# Mutations in a minibinder against a bacterial DUF302 domain-containing protein

The target was a DUF302 domain-containing protein from bacteria.

Target sequence: MKYHISRIVDSSFEEVKNRIIESLKNQGFGIITEIDLQKTFTNKLGKDVAPYHILGACNPQYAFEAIGVEERIGTMLPCNVILRQLEEGQTEISAVDPVKSMEAVDNEHLKELAGGVKELLEKAVANA

Starting binder sequence: NRLARRARRFIRRAQRLIRFIRRNIRRPSLRRRLIREARRLLDLASDYYFQLFKYMKQNGDRSPENRRILRQLFVVQSQAQGLLNQLQ

Co-folded model of the target and the binder:
């Protein structure tokens, strides 16, 4: 089983980013952080790469429940959704598969909720 | 368990109502009704979730069936919140 839920969209990086943010909102996720790795690599290493952004998508109900039953689970949060420009006019969305990422966590309740989060992320990616 | 049966019935109705709200979400004449229905879904799903979780904790219930119901209630909660975010 792969650790990601991915879809290639024939649209610009910025258009796909706006669409996935709205699609995640419709499934109950807010974007609480954004990391621009293209800018980071230019600034820190002087390397030119295609656009690559990491979005931290937070479902507050999941995060609250998870922290309440697994004290250190914040090391696995928020759910990352990334965007990669493959070429001009073609962008890939990849959301984490939280069922796979939670395999290391020995908590049956949290693993069951991760299945629900996976369902929501699948819908968000598909509808973007 | 009567709580679990009520929760399952609620989930089935909730899934239908979520589809209805999504089909009609762009109709301005229904916006107030749709907001009310989405808020009611959120509140009921939260209430069922709390009651079932509390029941399971108090009784040592670790059944896969009840864990799946909790998962479904969580999904309904999240989707109802998503609808409210879109309507407001």
């Amino acid at each position: 089983m792969k650790y990601h839920i991915s879809r290639i969209v024939d649209s610009s990086f910025e258009e796909v980013k706006n669409r996935i943010i709205e699609s995640l909102k419709n499934q109950g996720f807010g974007i609480i952080t954004e990391i621009d790795l293209q800018k980071t690599f230019t600034n820190k290493l002087g390397k030119d790469v295609a656009p690559y952004h990491i979005l931290g998508a937070c479902n507050p109900q999941y995060a609250f429940e998870a922290i309440g039953v697994e004290e250190r689970i914040g090391t696995m949060l928020p759910c990352n959704v990334i965007l990669r420009q493959l070429e001009e006019g073609q962008t890939e969305i990849s959301a984490v598969d939280p069922v796979k990422s939670m395999e290391a966590v020995d908590n049956e309740h949290l693993k069951e909720l991760a299945g629900g989060v996976k369902e929501l992320l699948e819908k968000a990616v598909a509808n973007a | 368990n009567r709580l679990a049966r009520r929760a399952r019935r609620f989930i089935r109705r909730a899934q239908r109502l979520i589809r209805f709200i999504r089909r009609n979400i762009r109709r301005p004449s229904l916006r107030r009704r749709l907001i009310r229905e989405a808020r009611r879904l959120l509140d009921l799903a939260s209430d069922y979730y709390f009651q079932l979780f509390k029941y399971m904790k108090q009784n040592g219930d670790r059944s896969p069936e009840n864990r799946r119901i909790l998962r479904q209630l969580f999904v309904v909660q999240s989707q109802a919140q998503g609808l409210l975010n879109q309507l407001q």

All structures and changes in binding described here came from computation, not from measurement.

Round 1. Q77E placed a negative charge on the binder's third helix, where the glutamine had only grazed target Q61. Predicted affinity fell sharply. The complex could no longer be modelled reliably, perhaps because the new carboxylate was repelled by nearby target E65.

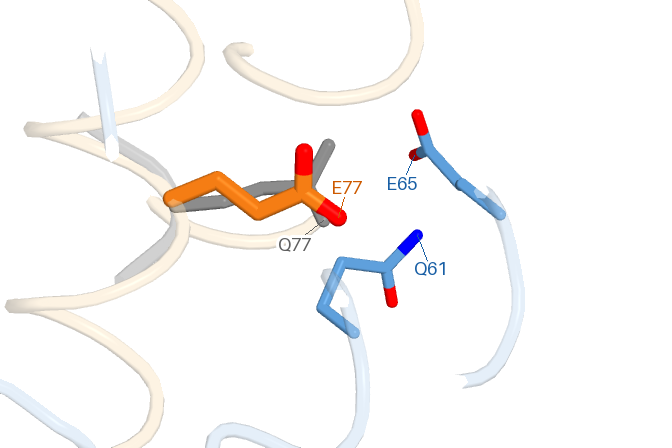
Q77E beside target Q61 and E65, with the old side chain in gray, the new one in orange and target residues in blue. Dashes in these pictures mark polar contacts in a single prediction; the discussion ignores those that don't recur across predictions.

Round 2. R19D reversed a charge on the binder's first helix, at an arginine with no lasting target contact. Predicted affinity was essentially unchanged, and the parent was kept. The aspartate also stayed clear of the target, which probably explained the tolerance.

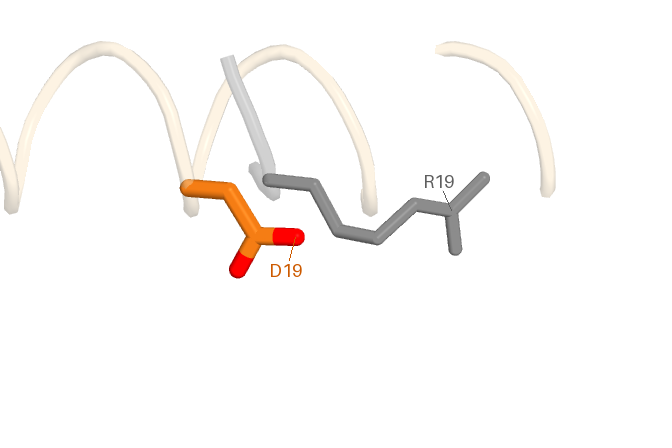
R19D, with no target residue near enough to be drawn.

Round 3. R71M replaced a third-helix arginine that formed salt bridges with target E112 and E119 and lay against E112, G115 and G116. The predicted effect was strongly negative, and no dependable binding arrangement emerged. Methionine is long and flexible but neutral, so length alone apparently could not replace the charge pairing.

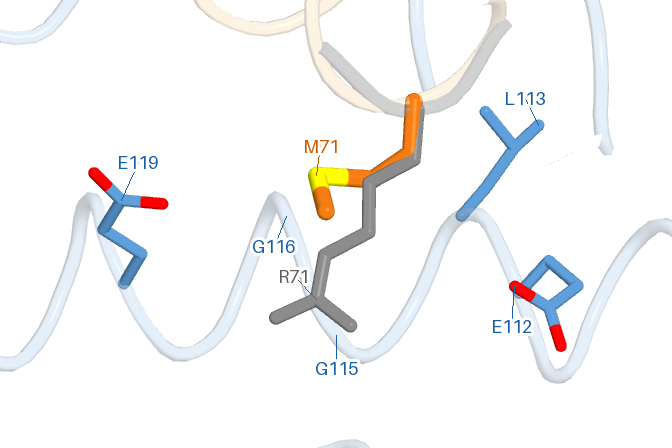
R71M with target E112, L113, G115, G116 and E119.

Round 4. On the binder's second helix, Y49 hydrogen-bonded to target E65 and H109 and rested against E65. The mutation Y49A brought a large fall in predicted affinity and left the binder's placement uncertain. Alanine has neither ring nor hydroxyl, so packing and hydrogen bonding were presumably lost together.

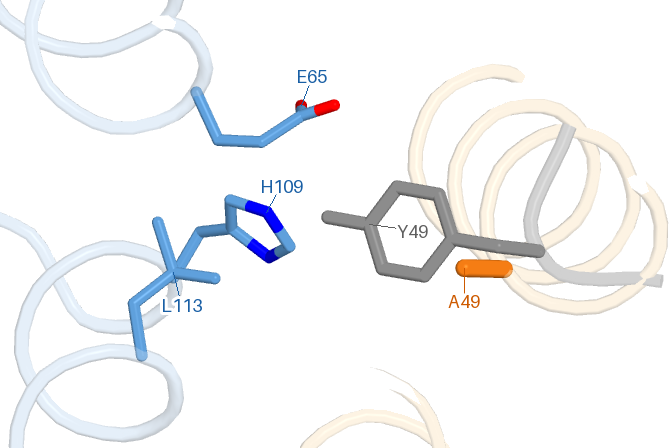
Y49A with target E65, H109 and L113.

Round 5. V75A shortened a third-helix valine that sat against target G116. Predicted affinity dropped steeply, with no trustworthy model of the complex. Glycine has no side chain to offer, and the valine's methyl groups probably filled space above it that alanine could not.

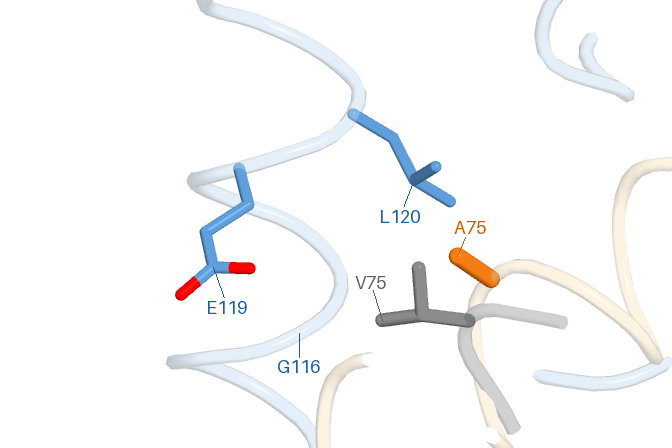
V75A with target G116, E119 and L120.

Round 6. G82R added a long, charged side chain to the third helix, where the glycine had lightly brushed target K25, N26 and G28. The predicted effect was large and negative, and the binder found no convincing position. The target probably approached too closely here to leave room for arginine.

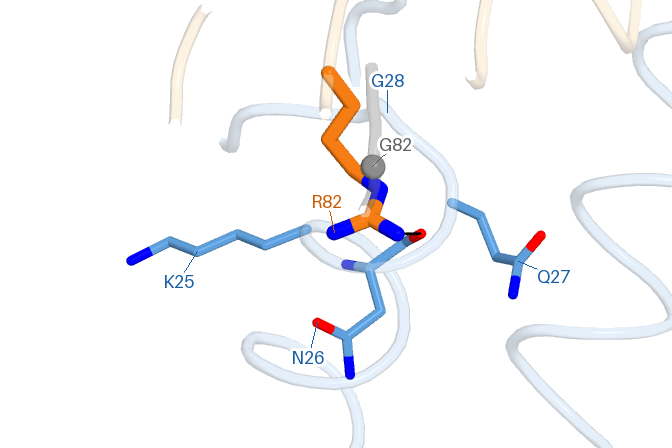
G82R with target K25, N26, Q27 and G28.

Round 7. R71H put an imidazole ring in place of the binder arginine that bridged target E112 and E119. Predicted affinity fell far below the parent's, and the docking was unreliable. Shorter and mostly uncharged at neutral pH, histidine was probably unable to pair with both glutamates.

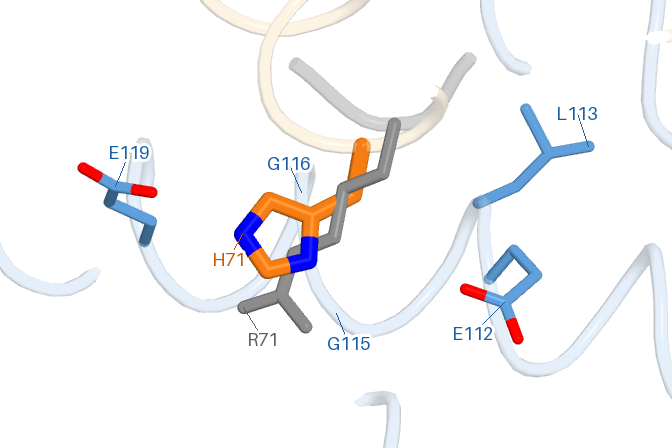
R71H with target E112, L113, G115, G116 and E119.

Round 8. Q81A trimmed a third-helix glutamine that had no consistent contact with the target. The predicted effect was negative, and the model gave no firm placement for the binder. The contacts did not explain this result.

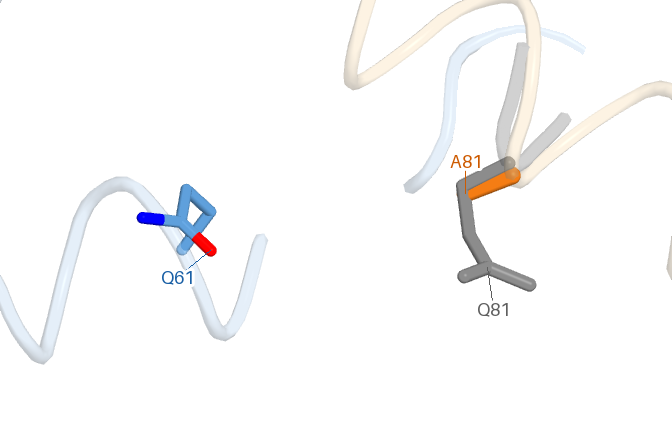
Q81A near target Q61.

Round 9. Near the end of the binder's third helix, Q86R replaced a glutamine in marginal contact with target N26. Predicted affinity fell. The arginine formed a salt bridge with target E22 and a hydrogen bond to N26, but binder Y49 stopped packing against target E65. Accommodating the longer side chain may have shifted the binder at a cost greater than the local gain.

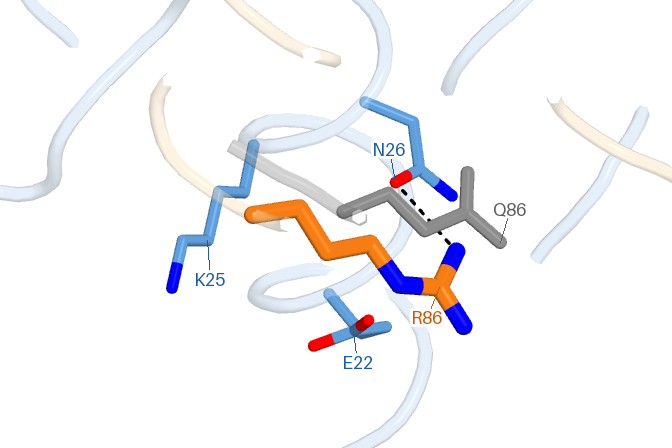
Q86R with target E22, K25 and N26.

Round 10. R22E reversed the charge of a first-helix arginine that skimmed target N26 and Q27. Predicted affinity rose substantially, and this design became the parent. The new glutamate formed a salt bridge with target K123. A positive charge near that lysine had probably been a liability, and the mutation supplied an attraction instead.

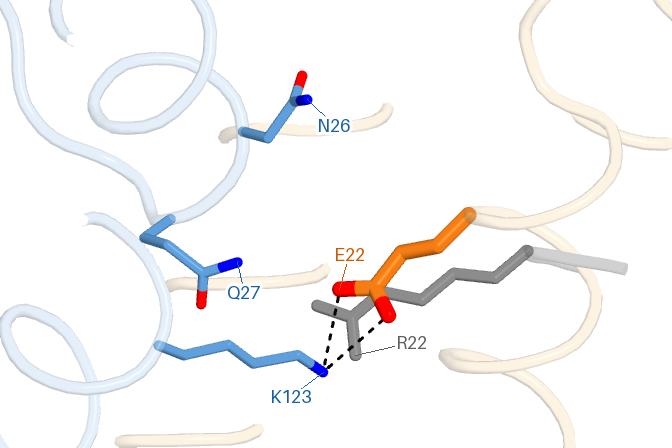
R22E with target N26, Q27 and K123.

Round 11. In the new parent, binder Q86 hydrogen-bonded to target E22 and N26, and Q86S shortened it. The predicted effect was positive, so the mutation was carried forward alongside R22E. Serine kept only the bond to N26. Taken with the arginine result, this suggested that a compact polar group fitted better here than a long one reaching for target E22.

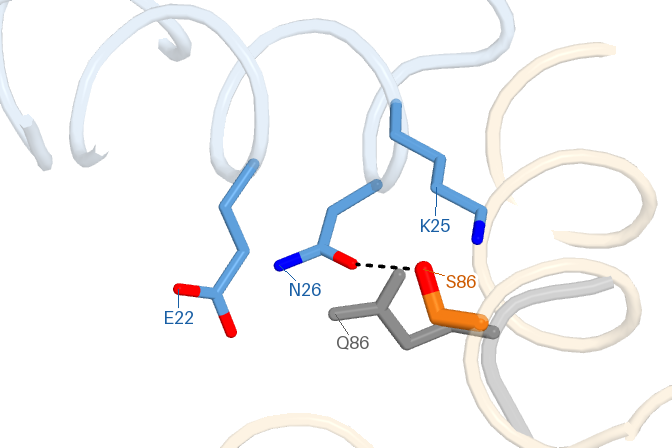
Q86S with target E22, K25 and N26.

Round 12. R71S removed the binder's salt bridges to target E112 and E119, from an arginine that now also lay along E119 and hydrogen-bonded to the G115 backbone. Predicted affinity declined. Serine touched E112 and hydrogen-bonded to the backbone of E112 and G116. These contacts may have softened the loss, although the steeper falls with methionine and histidine had come in a different parent.

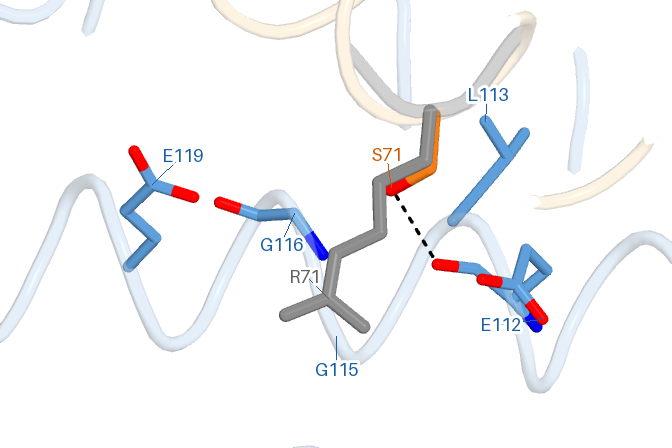
R71S with target E112, L113, G115, G116 and E119.

Round 13. F74Y added a hydroxyl to a third-helix ring nestled among target N59, Q61, Y62, L113, G116, V117 and L120. A steep fall in predicted affinity followed. Tyrosine hydrogen-bonded to the Y62 backbone but no longer packed against N59, Q61, Y62 or L120. Binder R67, V75 and Q77 gained contacts, while Y49 lost its bond to target H109 and its packing on E65, and R71 its packing on E112. The pocket seemed too snug to accept a hydroxyl without displacing the binder.

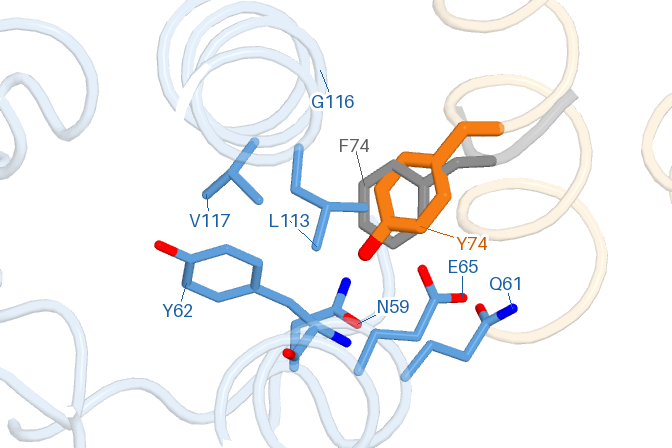
F74Y with target N59, Q61, Y62, E65, L113, G116 and V117.

Round 14. G82N introduced a modest polar side chain at the binder glycine bordering target K25, N26 and G28. The predicted effect was strongly negative, with no credible bound structure. Since neutral asparagine fared as poorly as arginine, crowding was a likelier cause than charge.

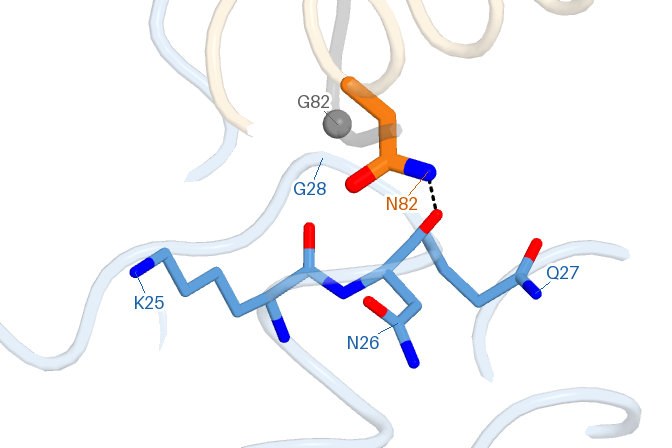
G82N with target K25, N26, Q27 and G28.

Round 15. S78T added a methyl group to a third-helix serine that hydrogen-bonded to target N59 and the Q27 backbone and touched L120. Predicted affinity fell markedly. Threonine kept the N59 bond and pressed against G28 and L120, but the Q27 bond disappeared, and binder F74 lost its packing on N59, G116 and L120. The extra bulk probably wedged the surfaces apart.

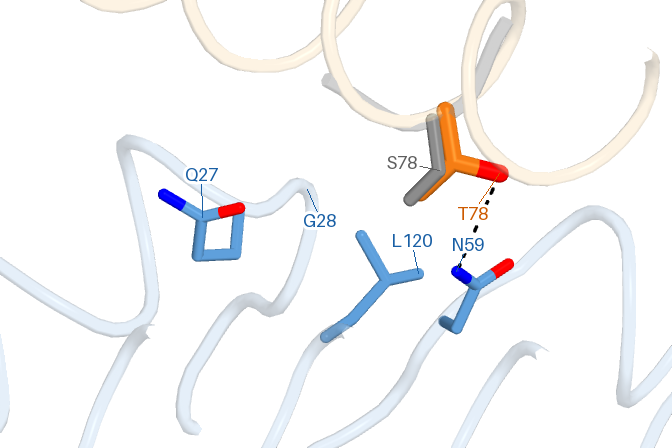
S78T with target Q27, G28, N59 and L120.

Round 16. Y49H substituted a smaller ring for the binder tyrosine that bonded to target E65 and H109. The predicted effect was heavily negative. Histidine made only glancing contact with E65, and binder F74 came away from target N59. Like alanine, it probably lacked the reach of tyrosine's hydroxyl.

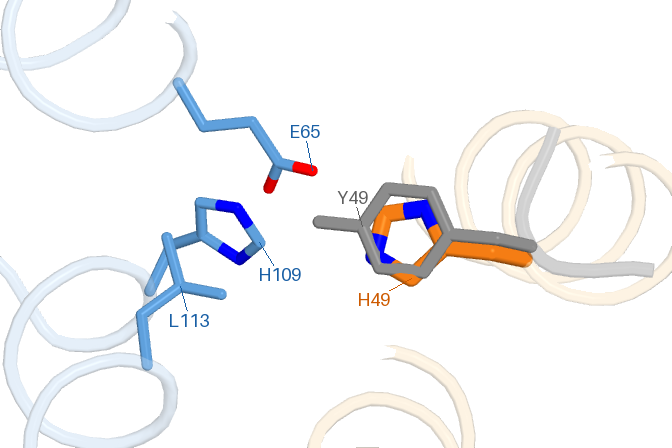
Y49H with target E65, H109 and L113.

Round 17. R71E reversed the binder charge that paired with target E112 and E119. Predicted affinity suffered a large fall. The glutamate lay against G115 and G116 and bonded to the G116 backbone, but sat close to the like-charged E119. Binder V75 and Q77 gained packing, whereas Y49 lost its bond to target H109 and F74 its contact with N59. Repulsion likely compounded the loss of the salt bridges.

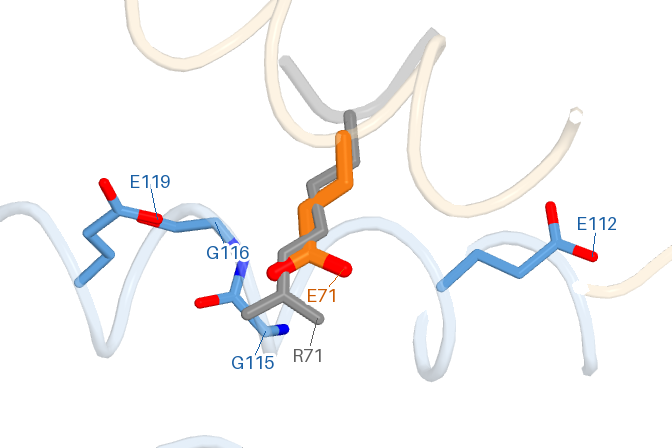
R71E with target E112, G115, G116 and E119.

Round 18. E22Q neutralized the binder glutamate paired with target K123, while preserving its size. Predicted affinity went down. Glutamine merely grazed target Q27, and a separate salt bridge between binder R26 and target E22 also disappeared. The negative charge itself therefore appeared to matter, beyond removal of the original arginine.

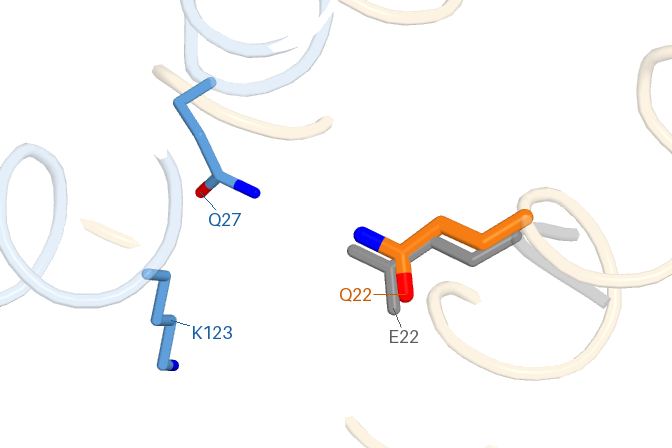
E22Q with target Q27 and K123.

The best design was that of round 11, carrying R22E and Q86S. Its interface was modelled with confidence, and its predicted affinity was far above that of the starting binder.

Final binder sequence: NRLARRARRFIRRAQRLIRFIERNIRRPSLRRRLIREARRLLDLASDYYFQLFKYMKQNGDRSPENRRILRQLFVVQSQAQGLLNSLQ

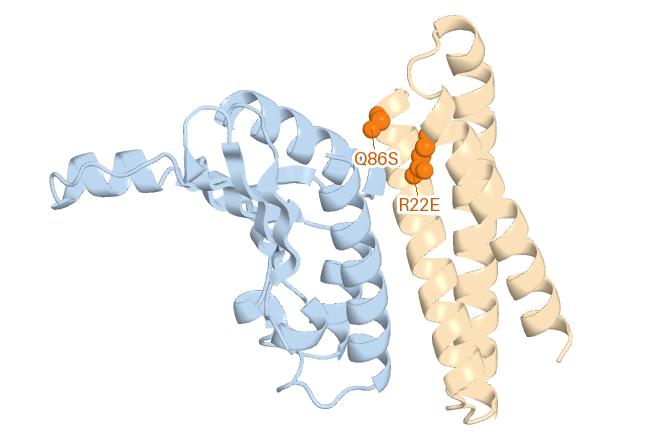
The final complex, with the target in pale blue, the binder in pale orange and the side chains changed by R22E and Q86S as orange spheres.

Against this target, the predictions favored a close-fitting third helix on the binder. It needed phenylalanine at 74 for the pocket lined by target Y62, L113, V117 and L120, valine at 75 over G116, serine at 78 for N59 and the Q27 backbone, and glycine at 82. Even an added hydroxyl at 74 or methyl at 78 was disfavored, as was a smaller side chain at 75. On the second helix, tyrosine at 49 was preferred for reaching target E65 and H109.

The predictions also favored matching charges locally: arginine at binder position 71 for target E112 and E119, and glutamate at binder position 22 for target K123. Position 86 did best with a small hydrogen-bonding side chain facing target N26. Glutamate at 71 or 77 and alanine at 81 were changes to avoid, as were new contacts gained at the expense of those made by binder Y49 and F74.